# Interface edits in a nanobody against a Duganella plasmid maintenance system killer protein

Target sequence: MSFQAKEIRHKGLQRFWNSAGKDTSGISASKAKVTRAILVHLHTARSLDDLRGGLGVSKNFKQLSGHACRYSIEVNANWRITFDCADPHSGELTNIDLEDLHRRGGAKRH

Starting nanobody sequence: QVQLVESGGGLVQAEGSLRLSCLVSGDTIEDNPIGWYRQAPGKQREFVARILGEKYIAYADSVRGRFTISKDNSKKTLYLQMGSLQPEDTAVYYCRLWNFGSYWGQGTQVTVSS

The target is a plasmid maintenance system killer protein from Duganella, possibly a single domain of it. The site is mostly helical, spanning target residues between Lys33 and Gly54 and a patch formed by Phe16, Trp17, Ala20 and Gly21. The binder is a 114-residue nanobody (VHH) that meets this surface with its loops CDR1, CDR2 and CDR3 and with framework residue Phe47. Numbering is sequential along each chain and follows no antibody scheme.

All structures and outcomes here are predicted, and none is measured. Each variant is made from the running best and compared with it, beginning with the starting design.

## CDR1 and CDR2 along the target helices

With p.Pro33Asn in CDR1, the modelled interaction gets much weaker. Binder Pro33 rests against target Val40 and Thr44, whereas the variant cannot be placed reliably on the target. A polar, more flexible asparagine probably gives up both the compact nonpolar surface of proline and its restraint on the loop.

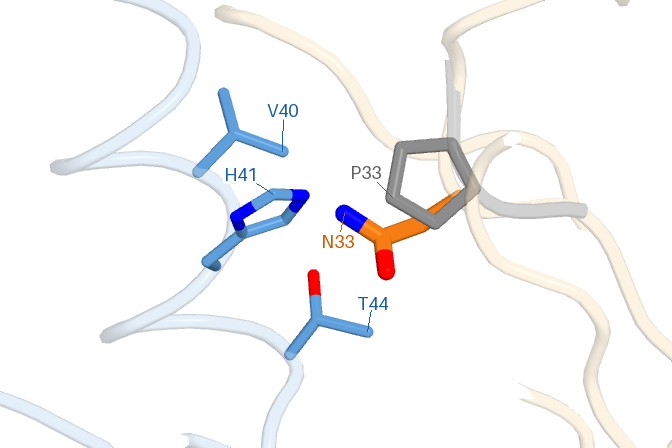
The p.Pro33Asn variant laid onto the earlier pose near target Val40, His41 and Thr44, with the old side chain gray, the new one orange and target residues blue. Only one of the repeated predictions is pictured each time, with dashes for its possible hydrogen bonds; the text counts only contacts that most of the models share.

In CDR2, p.Leu52Phe also makes the modelled interaction much weaker. Binder Leu52 lies against target His41 and Gly54, and no dependable arrangement emerges with phenylalanine. Both side chains are hydrophobic, so the size or flat shape of the ring is the likelier problem.

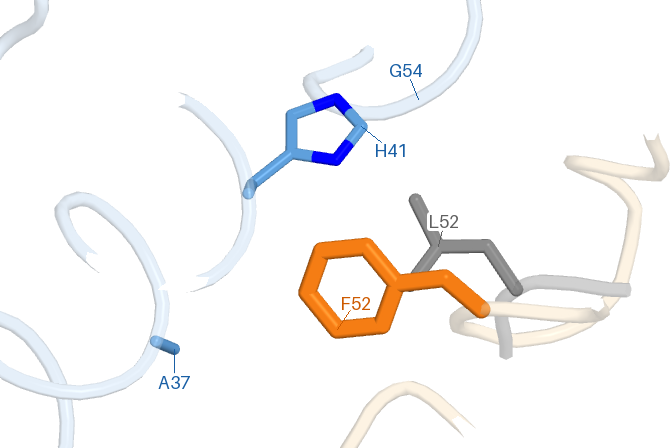
The p.Leu52Phe edit beside target Ala37, His41 and Gly54.

The modelled interaction weakens sharply with p.Asp31Asn in CDR1. Binder Asp31 hydrogen-bonds through its backbone to target Arg36, and the variant's placement is uncertain. Asparagine could make the same backbone bond, so that contact does not explain the result, although losing negative charge near target Lys33 and Arg36 might.

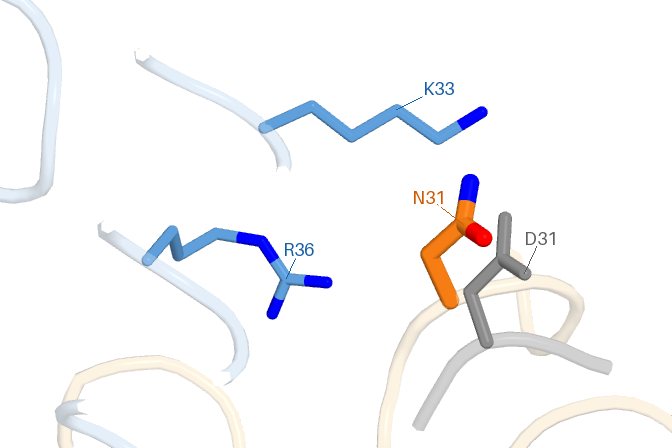
The p.Asp31Asn edit with target Lys33 and Arg36.

With p.Ala58Leu in CDR2, the modelled interaction gets stronger. Binder Ala58 only grazes target Asp50, while the longer leucine settles against it, plausibly filling space at the edge of the interface. This variant becomes the running best.

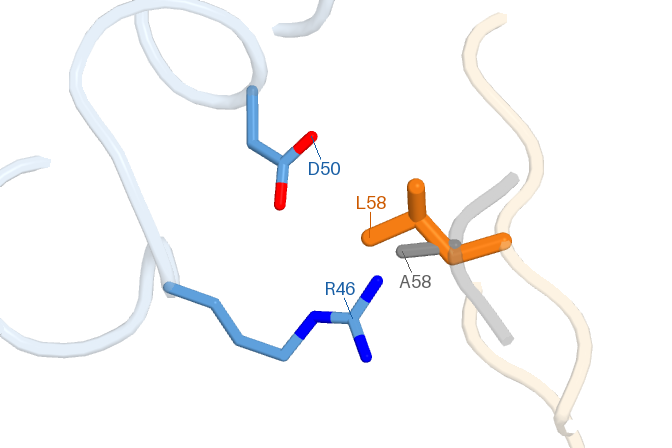
The p.Ala58Leu edit near target Arg46 and Asp50.

Combining p.Asp31Phe with the reversion p.Leu58Ala leaves the modelled interaction far weaker. In the running best, binder Asp31 forms a salt bridge with target Lys33, and binder Leu58 leans on target Asp50. The variant removes both side chains and has no trustworthy placement, so the loss cannot be assigned to either edit.

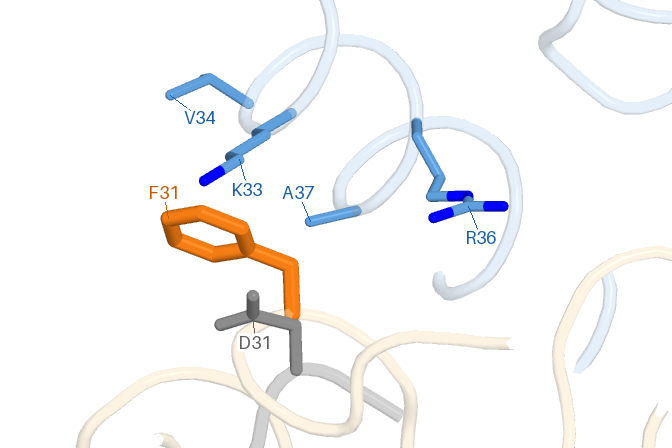
The p.Asp31Phe edit among target Lys33, Val34, Arg36 and Ala37.

The CDR2 edit p.Gly53Ser greatly weakens the modelled interaction. The backbone of binder Gly53 hydrogen-bonds to target His41, and with serine the complex is poorly defined. Glycine allows tight approaches and unusual backbone angles, which the loop may need in this sequence context.

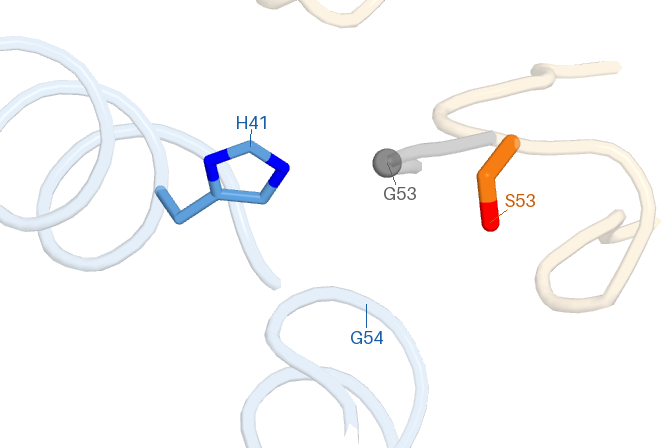
The p.Gly53Ser variant laid onto the earlier pose, with target His41 and Gly54.

After p.Tyr56Arg in CDR2, the modelled interaction is weaker. Binder Tyr56 hydrogen-bonds to target Asp50 and lies across target Asp50, Gly53 and Gly54. Arginine still covers the glycines and bonds to the backbone of target Gly53, but it loses Asp50 despite their opposite charges. A flat ring with a hydroxyl seems to suit this surface better than a flexible cation.

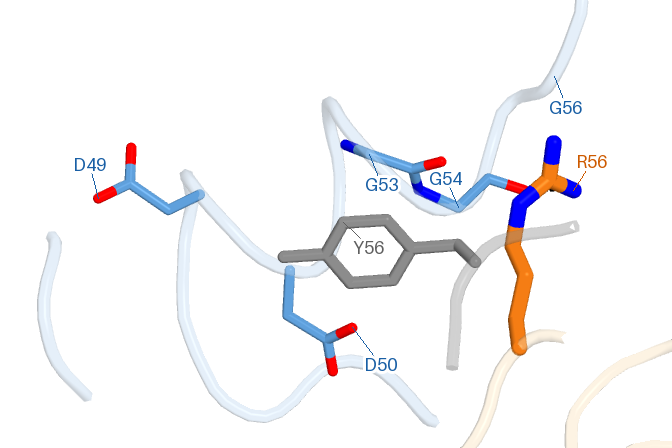
The p.Tyr56Arg edit with target Asp49, Asp50, Gly53 and Gly54.

The p.Leu52Gly variant shows a much weaker modelled interaction. Binder Leu52 sits against target His41 and Asp50 in the running best, while glycine makes no lasting contact. Together with the phenylalanine result, this suggests a space suited to a medium-sized aliphatic side chain.

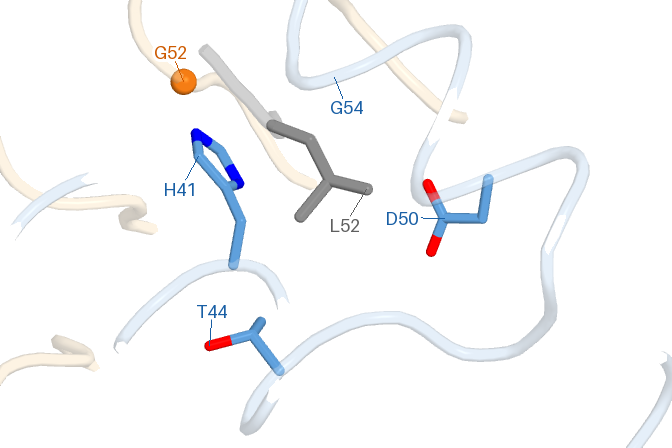
The p.Leu52Gly edit near target His41, Thr44, Asp50 and Gly54.

## CDR1 and the helix from target Lys33 to Thr44

With p.Pro33Tyr, the modelled interaction becomes far weaker. Binder Pro33 nestles against target Val40, His41 and Thr44, and the tyrosine variant finds no reliable orientation. As with asparagine, the loss of proline's small, rigid ring may be responsible, here perhaps compounded by crowding.

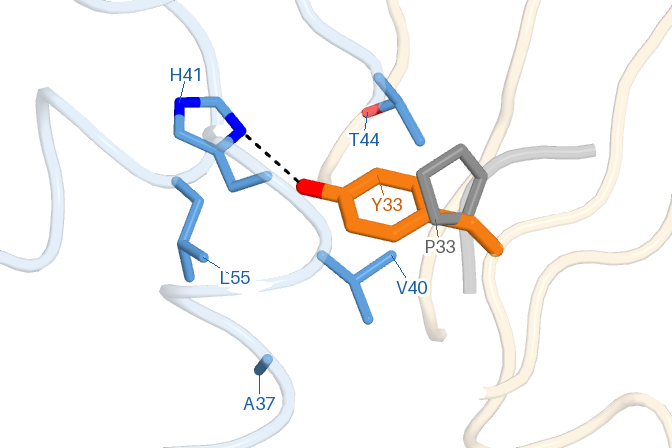
The p.Pro33Tyr edit facing target Ala37, Val40, His41 and Thr44.

Together, p.Thr28Asp and p.Asp31Leu make the modelled interaction stronger. Binder Thr28 has no persistent partner, but Asp28 takes over the salt bridge to target Lys33 from Asp31, and Leu31 meets the nonpolar target residues Val34 and Ala37. Nearby, binder Asp27 gains a salt bridge with target Arg36. Binder Asn32 and Asn99 lose their hydrogen bonds to that arginine and instead rest against target Ala37 and Arg36, respectively.

The loop appears to gain hydrophobic contact while keeping its charge pairing, although neither edit is tested alone. Both are carried forward.

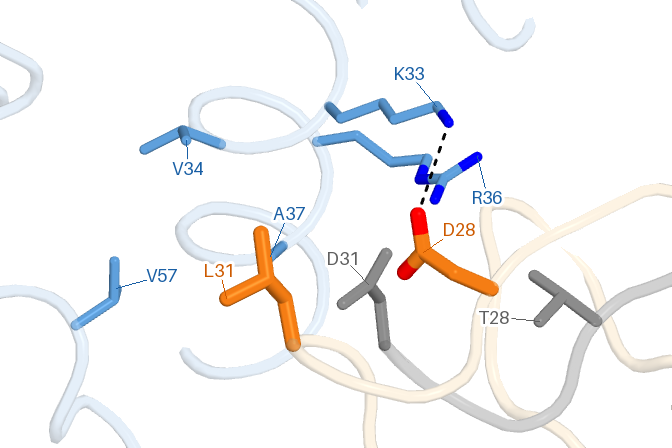
The p.Thr28Asp and p.Asp31Leu edits with target Lys33, Val34, Arg36 and Ala37.

## CDR2, CDR1 and the surface around target His41 and Asp50

On this new running best, p.Gly53Ser gives a much weaker modelled interaction. Binder Gly53 now only brushes target His41 and Gly54, yet the serine variant cannot be positioned with confidence. Such light contacts explain little, and an effect on loop shape remains possible.

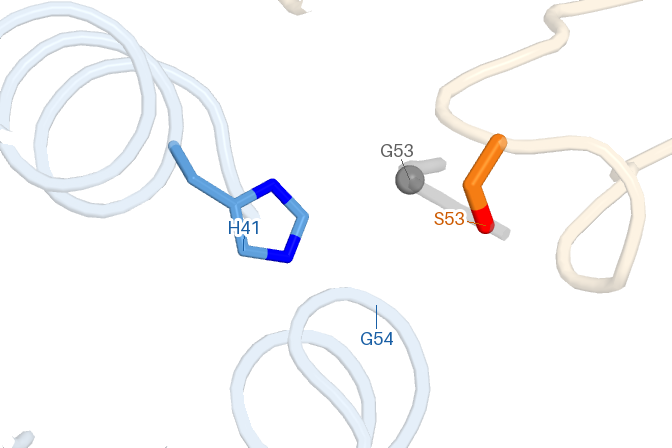
The p.Gly53Ser edit beside target His41 and Gly54.

When p.Asp28Thr accompanies p.Gly53Ser, the modelled interaction is again far weaker. The variant lacks the charge that pairs binder Asp28 with target Lys33, alters the glycine next to target His41 and Gly54, and has no clear placement. Because the serine edit alone causes a large loss, the value of Asp28 cannot be read from this result.

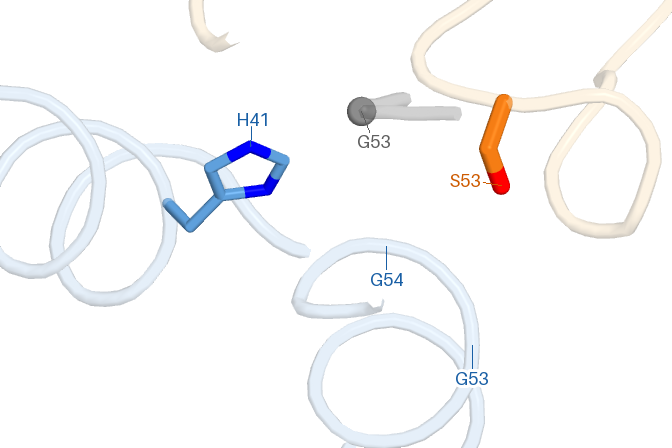
The p.Gly53Ser edit, with the variant laid onto the earlier pose, near target His41, Gly53 and Gly54.

The single reversion p.Leu58Ala weakens the modelled interaction greatly. Binder Leu58 contacts target Arg46 and Asp50, and alanine holds on to neither. This agrees with the earlier gain from leucine and suggests that the position needs enough length to reach the target.

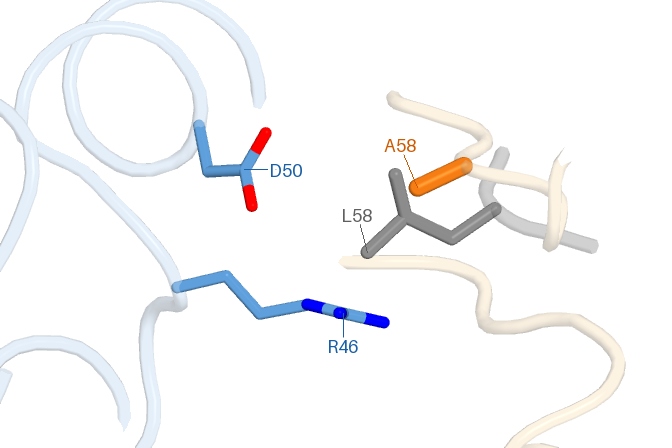
The p.Leu58Ala edit with target Arg46 and Asp50.

The pair p.Pro33His and p.Arg50Ile yields a far weaker modelled interaction. Beforehand, binder Pro33 touches target Val40 and His41, and binder Arg50 in CDR2 sits near the like-charged target Arg46. The variant's geometry is too uncertain to interpret. Any relief of repulsion appears to be outweighed, and the other Pro33 variants make the lost proline a plausible cause, but the two edits are not separated.

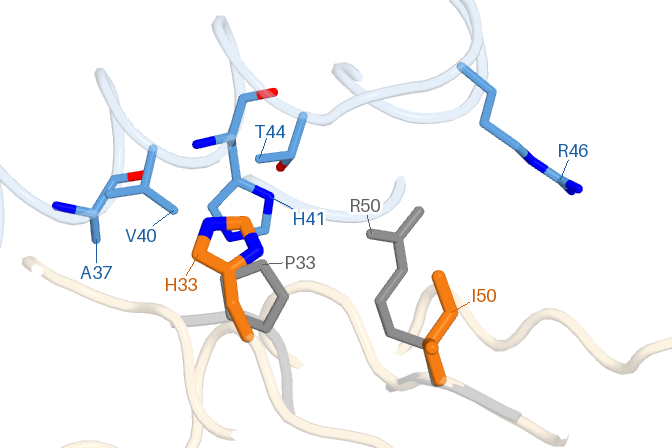
The p.Pro33His and p.Arg50Ile variant laid onto the earlier pose, with target Val40, His41, Thr44 and Arg46.

## CDR2 and CDR3 in and around the contact surface

With p.Lys55Thr in CDR2, the modelled interaction gets stronger. Neither lysine nor threonine makes a sustained contact with the target, so the contacts do not explain the gain. Thr55 is kept in the running best.

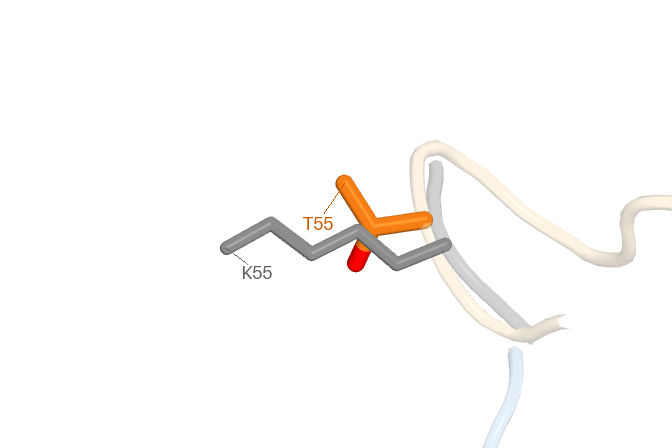
The p.Lys55Thr edit, with no target residue close enough to be drawn.

In CDR3, p.Gly101Leu makes the modelled interaction weaker. Neither residue engages the target consistently, but binder Asn32 loses its contact with target Ala37. The added bulk or reduced flexibility may shift the neighbouring loops.

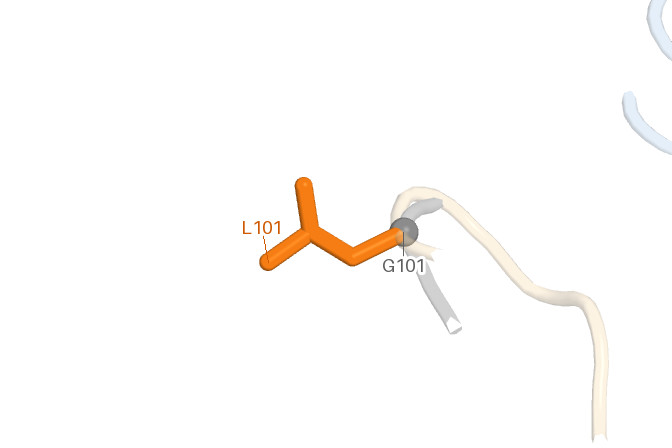
The p.Gly101Leu edit, with no target residue near enough to show.

Pairing p.Gly53Ser with p.Leu58Asn strengthens the modelled interaction. At binder position 53, glycine's backbone hydrogen bond to target His41 gives way to a serine that bonds to the backbone of target Gly53 and lies against target Gly54. Binder Asn58 hydrogen-bonds to target Asp50, which leucine only rested against.

Elsewhere, the backbone of binder Leu31 gains a hydrogen bond to target His41, and binder Arg50 gains a salt bridge with target Asp50. Binder Pro33 loses contact with target Val40, as does binder Tyr56 with target Gly54. Serine may be accommodated here because Asn58, or the inherited Thr55, lets CDR2 sit differently. Neither new edit can be credited alone, and both are kept.

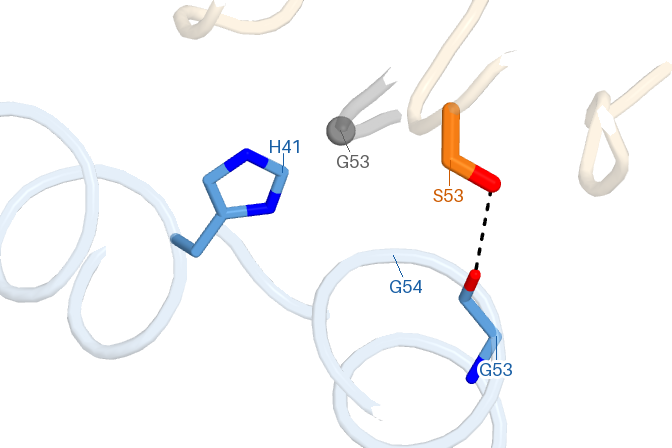
The p.Gly53Ser edit with target His41, Gly53 and Gly54.

## The whole interface

The overall best design carries p.Thr28Asp, p.Asp31Leu, p.Gly53Ser, p.Lys55Thr and p.Ala58Asn. Its modelled interaction is much stronger than that of the starting design, and its interface is predicted with confidence.

Final nanobody sequence: QVQLVESGGGLVQAEGSLRLSCLVSGDDIELNPIGWYRQAPGKQREFVARILSETYINYADSVRGRFTISKDNSKKTLYLQMGSLQPEDTAVYYCRLWNFGSYWGQGTQVTVSS

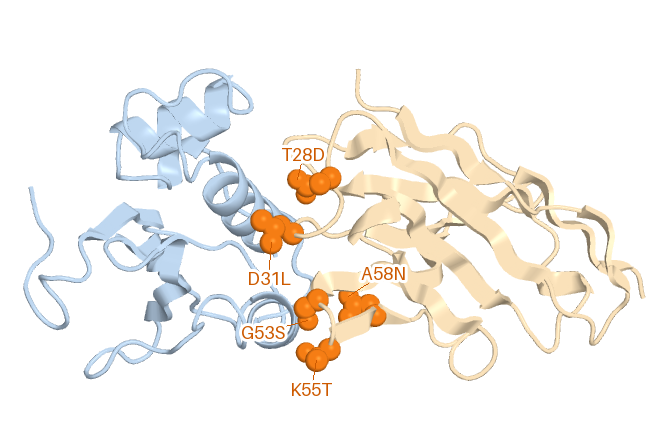
The whole final complex, with the target pale blue, the binder pale orange and side chains that differ from the start as orange spheres.

In CDR1, the predictions favor acidic residues at binder positions 27 and 28, facing target Arg36 and Lys33, together with leucine at 31 against target Val34 and Ala37. They also favor proline at binder position 33, beside target His41.

In CDR2, they favor leucine at 52, tyrosine at 56 and a side chain at 58 long enough to reach target Asp50, around which binder Arg50, Tyr56 and Asn58 form a polar cluster. Threonine is preferred to lysine at 55 for no evident reason, and serine at 53 is favored only in the design that also has Asn58 and Thr55.

Other contacts persist without being tested by edits. Binder Phe100 covers target Phe16, Trp17, Ala20, Gly21 and Arg36, while binder Trp98 meets target Thr44 and binder Phe47 meets target Arg46, suggesting that aromatic side chains suit these spots.

The predictions argue against replacing binder Pro33, making position 52 much larger or smaller, shortening 58 to alanine, placing arginine at 56 or leucine at 101, and removing the acid that faces target Lys33 without supplying another.